Editing an antibody Fv against a DUF4247 domain-containing protein

The target is a DUF4247 domain-containing protein from Streptosporangiaceae.

Target sequence: MRRLAVCAALLTLVACGPSHEDLVLRSLPELERVARTIGPDASGKRTIAGIEFLDVYRFRDRVYFVTGEAVEGVDPFGYVWSPERPPAHEINGGAASTFEHLRGEWYSWSDFY

Starting Fv, numbered sequentially along each chain: VH: QVQLLESGAELARPGASVKLSCKASGYTYTDYVMQWVRQRPGQGLEWIGAIYAVSGLTRYSQKFKGKATLTADTSSSTASMQLSSLASEDSAVYYCARGSHGHTYWGQGTSVTVSS VL: DIQMTQSPSSLSASLGGKVTITCKANQDIHKFLAWYQHKPGKGPRLLIYYASYLQSGISSRFSGSGSGRDYSFSISNLEPEDAATYYCLQTFSGPGTFGGGTKLEIK

Backbone model:
């Protein structure tokens, strides 16, 4: 599958550092403050709390924080703030969109085309 | 190597139903979404719906809700679309297509002709 | 469903020339837009995805650009085999949505 959330340790005496997910979880209050400012036409690359996102945008009652694409331009993944209700798995825009609960109103998300 | 082989041409009367099939090979069928598209004579392409065989999730264009029903059979790697209550405006070429817009493969098209 | 407005509906151009086709969405689709070539008797052929990425095996004479709601597609150095109907397809949200198409004739 195209999700690459595995932290790999290099066995040259270097332990695996905090995962990208760990950094995101530590920054949720700042991410939420930004999410509340994202209007329906806002989009684009953003750096928030030192974390770079390829795109941050609102869709329906959710705000997407895109961290990567499993294939460039295809199969995006990242995090979603969904304050109104838990998102359900669905086909959206031709992709199978899947979500996994992280904390509070935050989910990890990936699209599979 | 990826191949989508669609079923043969259909001739039907108004009010009937037909079932079109799309057999996939050359990839892991359950890893990708299968889409359906049609083109009526002299018209543009219309997106009908999609199915994700792993979970059975479907999505339909509003125009085709109640007209098209998508199913998938993972044991035979075959997606199917049933078209019901056929009318003359359903005469078209119907395509299946696999997946993501960077990895898209299309079937050859199935002609459906609805005539009285 | 997202609406895509494609212009022009048809155009005619000379060999060696350049044409540009546009699609406008009724909401931001975040570059989730593809361009297809379709010839009678054949399945559609993907040319451009994610607004500007050239599909493998497609000539660099084809190009795409745009963001937000506004997208453009161009063919440079037109050849006889470029005569076809071209479609944009948004894949951002809901069911996919094609533009109305642009029939290109080469004189």

All structures and binding outcomes here come from computation, not experiment.

Design 1, light p.Tyr50Ile in CDR-L2, ranks level with the starting baseline and is not kept. Tyrosine lies against target Gly73, whereas the shorter, branched isoleucine only grazes Gly73 and Val74. The ring therefore seems dispensable in this pose.

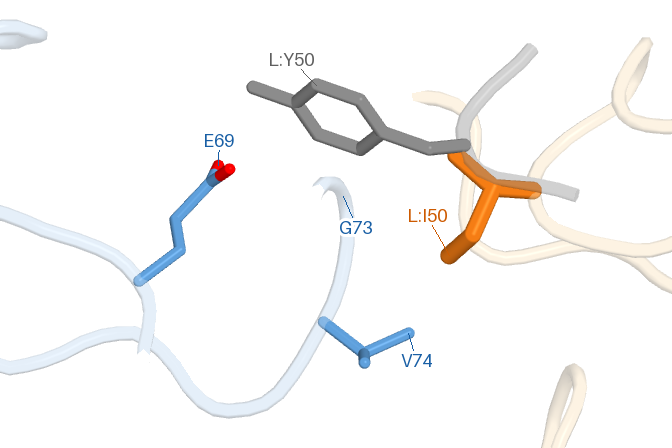
Light p.Tyr50Ile near target Glu69, Gly73 and Val74, with the old side chain gray, the new one orange and target residues blue. Here and below, any dashes link polar atoms that lie close in one sampled model; the text counts only contacts that most of the models share.

Design 2, light p.Tyr53His, leaves the modelled interaction about the same, and the baseline stands. Histidine gives up tyrosine's hydrogen bond and packing with target Glu72 and merely brushes Gly73. These loop contacts apparently contribute little.

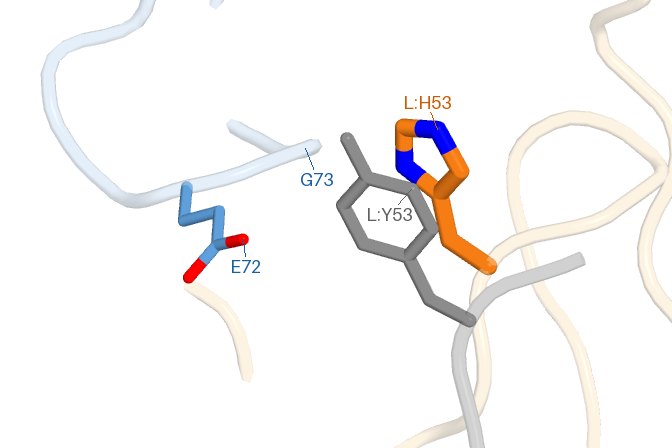
Light p.Tyr53His beside target Glu72 and Gly73.

Design 3, heavy p.Ser55Asp/light p.Ser93Asp, is favored by the calculation. In CDR-H2, Asp55 hydrogen-bonds to target His89, where serine had no lasting contact. In CDR-L3, Asp93 preserves serine's packing on target Phe59 and adds a salt bridge to Arg60. Both carboxylates find complementary partners, but the pose also shifts and heavy Arg59 loses its salt bridge to target Glu90, so this design alone cannot divide the credit. It becomes the baseline.

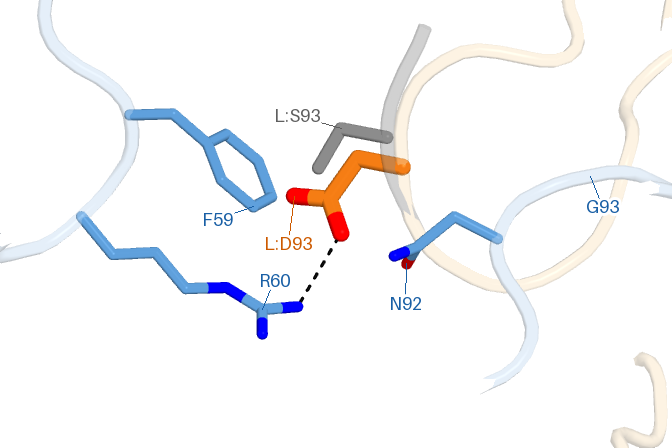
Light p.Ser93Asp with target Phe59, Arg60, Asn92 and Gly93.

Design 4, light p.Tyr53Leu/p.Phe92Val, ranks lower and is dropped. Leu53 rests on target Glu72, replacing the hydrogen bond and packing that tyrosine makes with Glu69 in the shifted pose. In CDR-L3, Phe92 spans target Tyr57 and Phe59, while the smaller valine reaches only Phe59. Reduced aromatic packing is a plausible cause, although neither edit is tested alone.

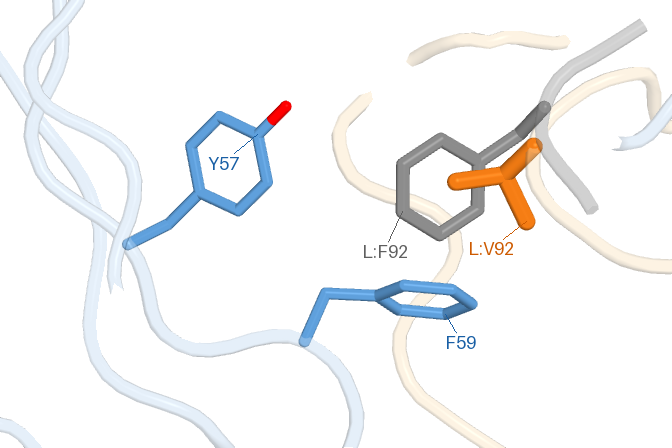
Light p.Phe92Val next to target Tyr57 and Phe59.

Design 5, heavy p.Tyr32His in CDR-H1, makes no clear difference to the ranking. Both rings sit against the target's last residue, Tyr113, and histidine also hydrogen-bonds to its backbone. The extra bond brings no evident gain, and tyrosine stays.

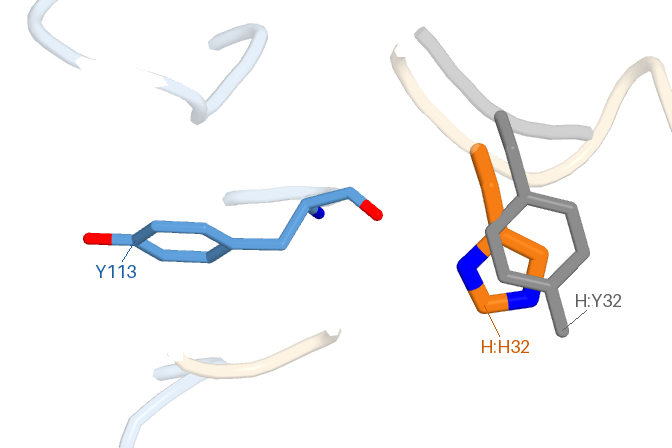
Heavy p.Tyr32His beside target Tyr113.

With design 6, heavy p.His103Glu in CDR-H3, the modelled interaction gets stronger. Neither side chain touches the target consistently, so direct contacts do not explain the gain. Elsewhere, heavy Val33 now meets target Ile91, heavy His101 packs against target Asp111, and light Asp28 hydrogen-bonds to target Ser43. Glutamate may act indirectly, by altering how the loops sit. It joins the baseline.

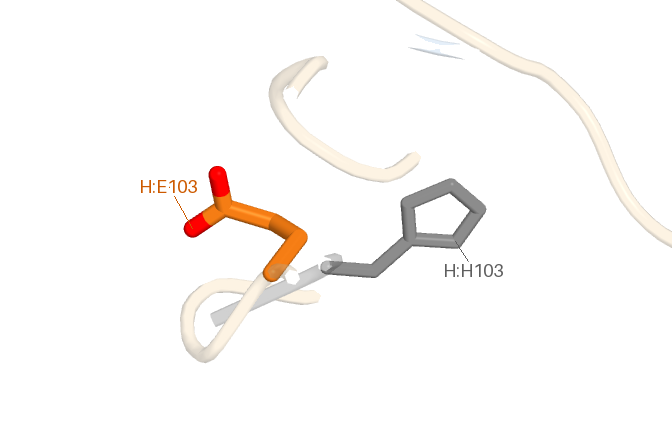
Heavy p.His103Glu, with the old binder overlaid on the new pose and no target residue near enough to draw.

Design 7, heavy p.Tyr52Asn/light p.Thr91Tyr, ranks far worse and is discarded. The CDR-H2 tyrosine covers target His89 and Ala96, but asparagine only skims Ile91, Ala96 and Phe112. In CDR-L3, threonine fits against target Gly93, whereas tyrosine makes glancing contact with Asn92 and Gly93. Heavy Asp55 also loses its bond to target His89. Removing a broad ring at one site and adding bulk at the other could each spoil the fit.

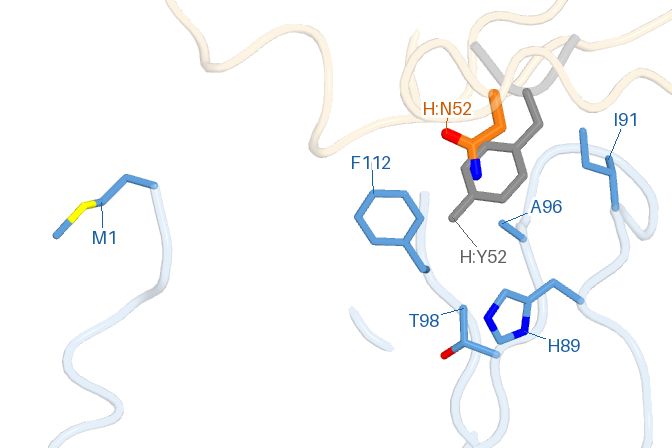
Heavy p.Tyr52Asn among target His89, Ile91, Ala96, Thr98 and Phe112.

The calculation disfavors design 8, heavy p.Tyr52Gly/p.Leu57Pro, so the baseline is unchanged. Glycine has no side chain to replace the ring on target His89 and Ala96. Proline retains leucine's contact with target Ile91 but not Glu90, and it constrains the CDR-H2 backbone. Heavy Asp55 again parts from target His89. Both designs lacking Tyr52 rank lower, which suggests that the ring matters, though each carries a second edit.

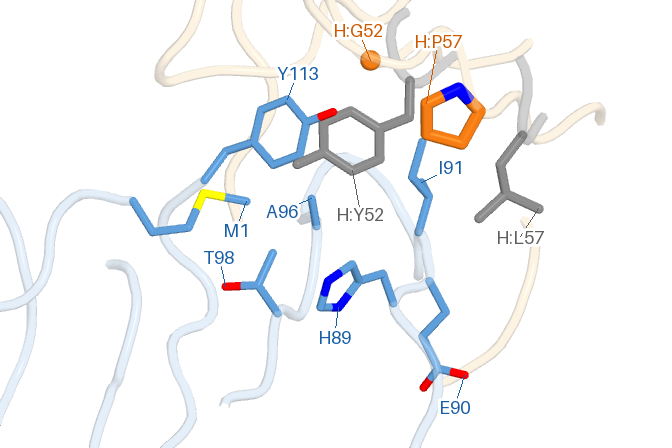
Heavy p.Tyr52Gly/p.Leu57Pro near target His89, Glu90, Ile91, Ala96, Thr98 and Tyr113.

Design 9, heavy p.His101Val in CDR-H3, is expected to hurt binding. Histidine lies against target Ala95, Asp111 and Tyr113 and hydrogen-bonds to Asp111. Valine, shorter and without a polar group, keeps only the Tyr113 contact. The site appears to reward both reach and hydrogen bonding, and histidine is retained.

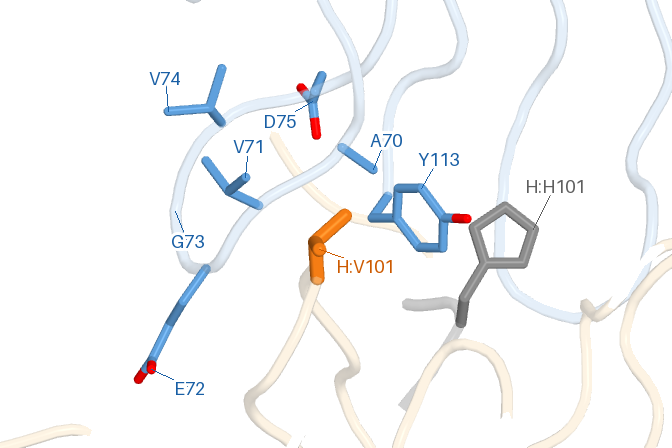
Heavy p.His101Val near target Ala70 to Asp75 and Tyr113, with the old binder overlaid on the new pose.

Design 10, heavy p.Asp55Ser, makes the modelled interaction much weaker. Restoring serine removes the hydrogen bond to target His89, and heavy Tyr52 loses its packing on that residue too. This reversal isolates one edit from design 3 and shows that Asp55 matters to this baseline, perhaps because its carboxylate helps seat CDR-H2 against the histidine. Aspartate stays.

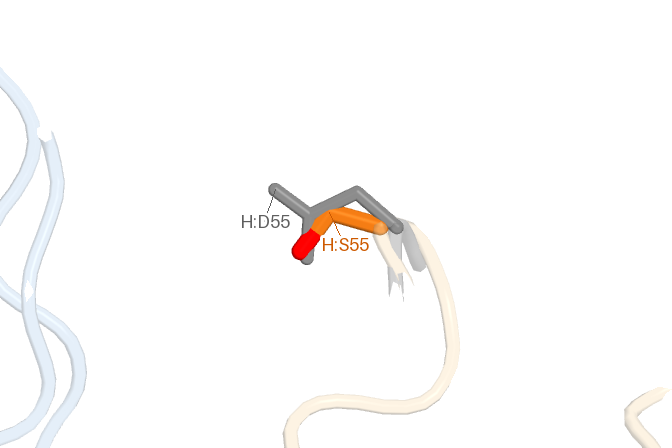
Heavy p.Asp55Ser, with the old binder overlaid on the new pose and no target residue close enough to show.

Design 11, heavy p.Gly99Ser in CDR-H3, ranks higher and becomes the baseline. Glycine only grazes target Gly94, but serine presses against Tyr113 and hydrogen-bonds to its backbone. A small polar side chain seems well suited to holding the end of the target chain. Neighboring contacts rearrange: heavy Ala50 takes over from Val33 on target Ile91, and heavy Tyr52 moves from target His89 to Thr98.

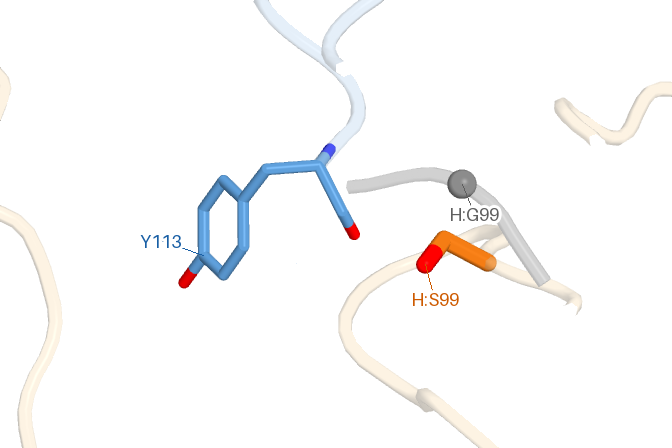
Heavy p.Gly99Ser beside target Tyr113, with the old binder overlaid on the new pose.

For design 12, heavy p.Tyr29Ser, the ranking is essentially unchanged. Neither residue makes a persistent target contact, so this CDR-H1 position seems to lie outside the interface. The edit is not carried forward.

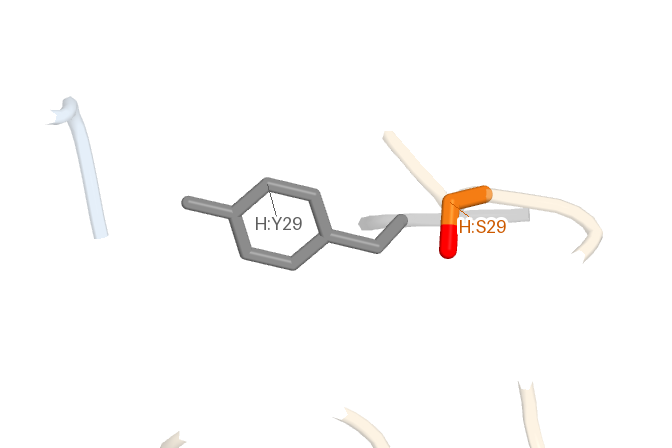
Heavy p.Tyr29Ser, with no target residue within drawing range.

Design 13, light p.Leu89Asp, is strongly disfavored by the calculation and is set aside. Leucine only brushes target Gly93 and aspartate has no stable contact, a difference too small to explain the drop. However, heavy Ser99 loses its hydrogen bond to target Tyr113, and light Tyr49 loses its packing there. This position at the base of CDR-L3 usually lies between the heavy and light domains, where replacing a hydrophobic group with a charge could unsettle the binding loops.

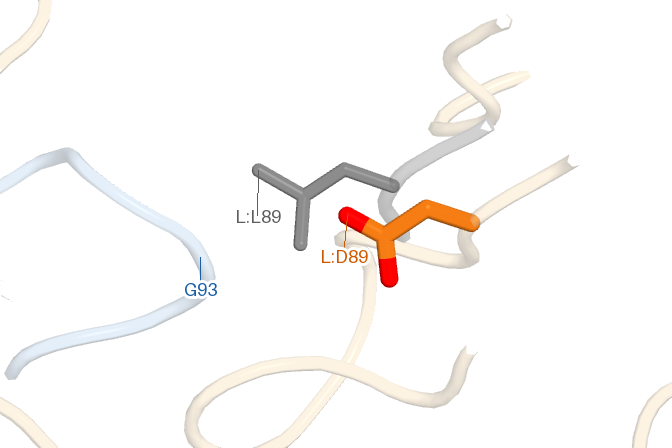
Light p.Leu89Asp near target Gly93.

Design 14, light p.Tyr53Met, ranks about as well as the baseline and is not adopted. Tyrosine by now only skims target Leu54 and Gly68, and methionine only Leu54. Together with the histidine result, this suggests a tolerant position at the rim of the interface.

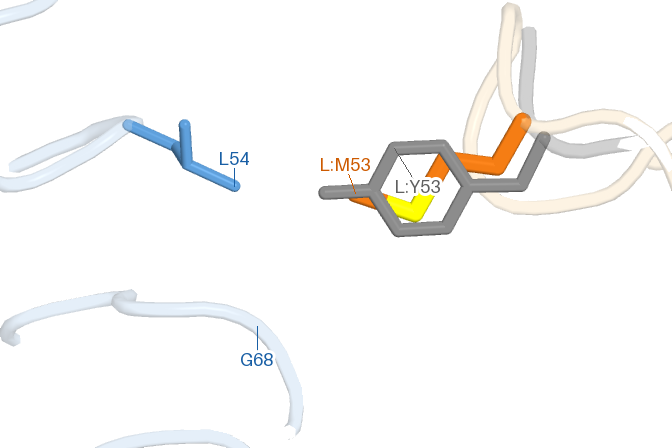
Light p.Tyr53Met near target Leu54 and Gly68.

Design 15, heavy p.Ser99Gln/light p.Leu89Asn, ranks much lower and is not kept. The longer glutamine rests against target Gly94 and Tyr113 but lacks serine's backbone hydrogen bond. Asparagine loses leucine's slight contact with target Gly93, and light Tyr49 again leaves target Tyr113. Either edit could be responsible, but the resemblance to design 13 hints that even an uncharged polar residue is a poor substitute for Leu89.

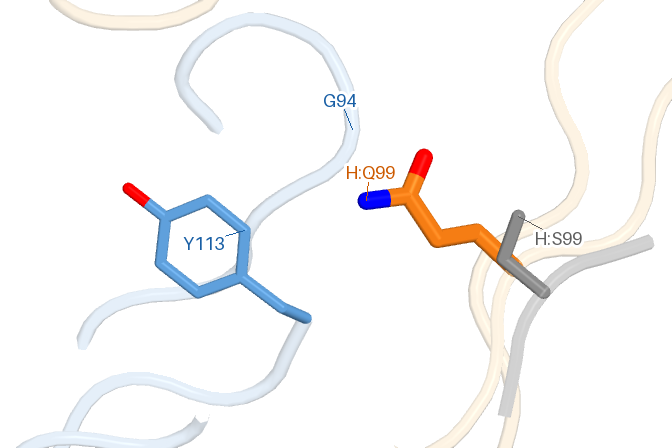
Heavy p.Ser99Gln near target Gly94 and Tyr113, with the old binder overlaid on the new pose.

The best overall is design 11, which carries heavy p.Ser55Asp/p.Gly99Ser/p.His103Glu and light p.Ser93Asp. It ranks far above the starting Fv, and its interface is predicted with confidence.

Final sequence: VH: QVQLLESGAELARPGASVKLSCKASGYTYTDYVMQWVRQRPGQGLEWIGAIYAVDGLTRYSQKFKGKATLTADTSSSTASMQLSSLASEDSAVYYCARSSHGETYWGQGTSVTVSS VL: DIQMTQSPSSLSASLGGKVTITCKANQDIHKFLAWYQHKPGKGPRLLIYYASYLQSGISSRFSGSGSGRDYSFSISNLEPEDAATYYCLQTFDGPGTFGGGTKLEIK

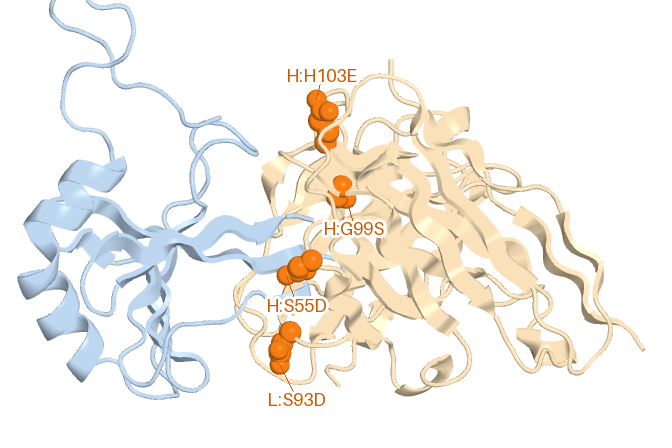
The final complex, with the target pale blue, the binder pale orange and side chains that differ from the start as orange spheres.

The predictions favor a binder that covers the target's stretch from His89 to Thr98 while holding Tyr113 and the Tyr57/Phe59 patch. Heavy Tyr52 supplies a broad ring against target Ala96 and Thr98, and heavy Ala50, Leu57 and Arg59 surround target Ile91. Light Thr91 and Gly94 allow a close approach to target Gly93. Small, polar heavy Ser99 and Thr104 bond to the backbone of target Tyr113, with light Tyr49 packed alongside. Heavy position 101 prefers a polar ring to valine, its histidine now bonding to the backbone of target Gly73. Aromatic light Phe92 covers target Tyr57 and Phe59, and acidic light Asp93 pairs with target Arg60, although its separate benefit is untested.

The calculation also favors acidic residues at heavy positions 55 and 103, though neither holds a steady target contact in the final model. It argues against returning heavy Asp55 to serine and against polar replacements for light Leu89. On the weaker evidence of paired edits, it also discourages shrinking heavy Tyr52 or light Phe92, placing proline at heavy position 57, and enlarging heavy Ser99 or light Thr91.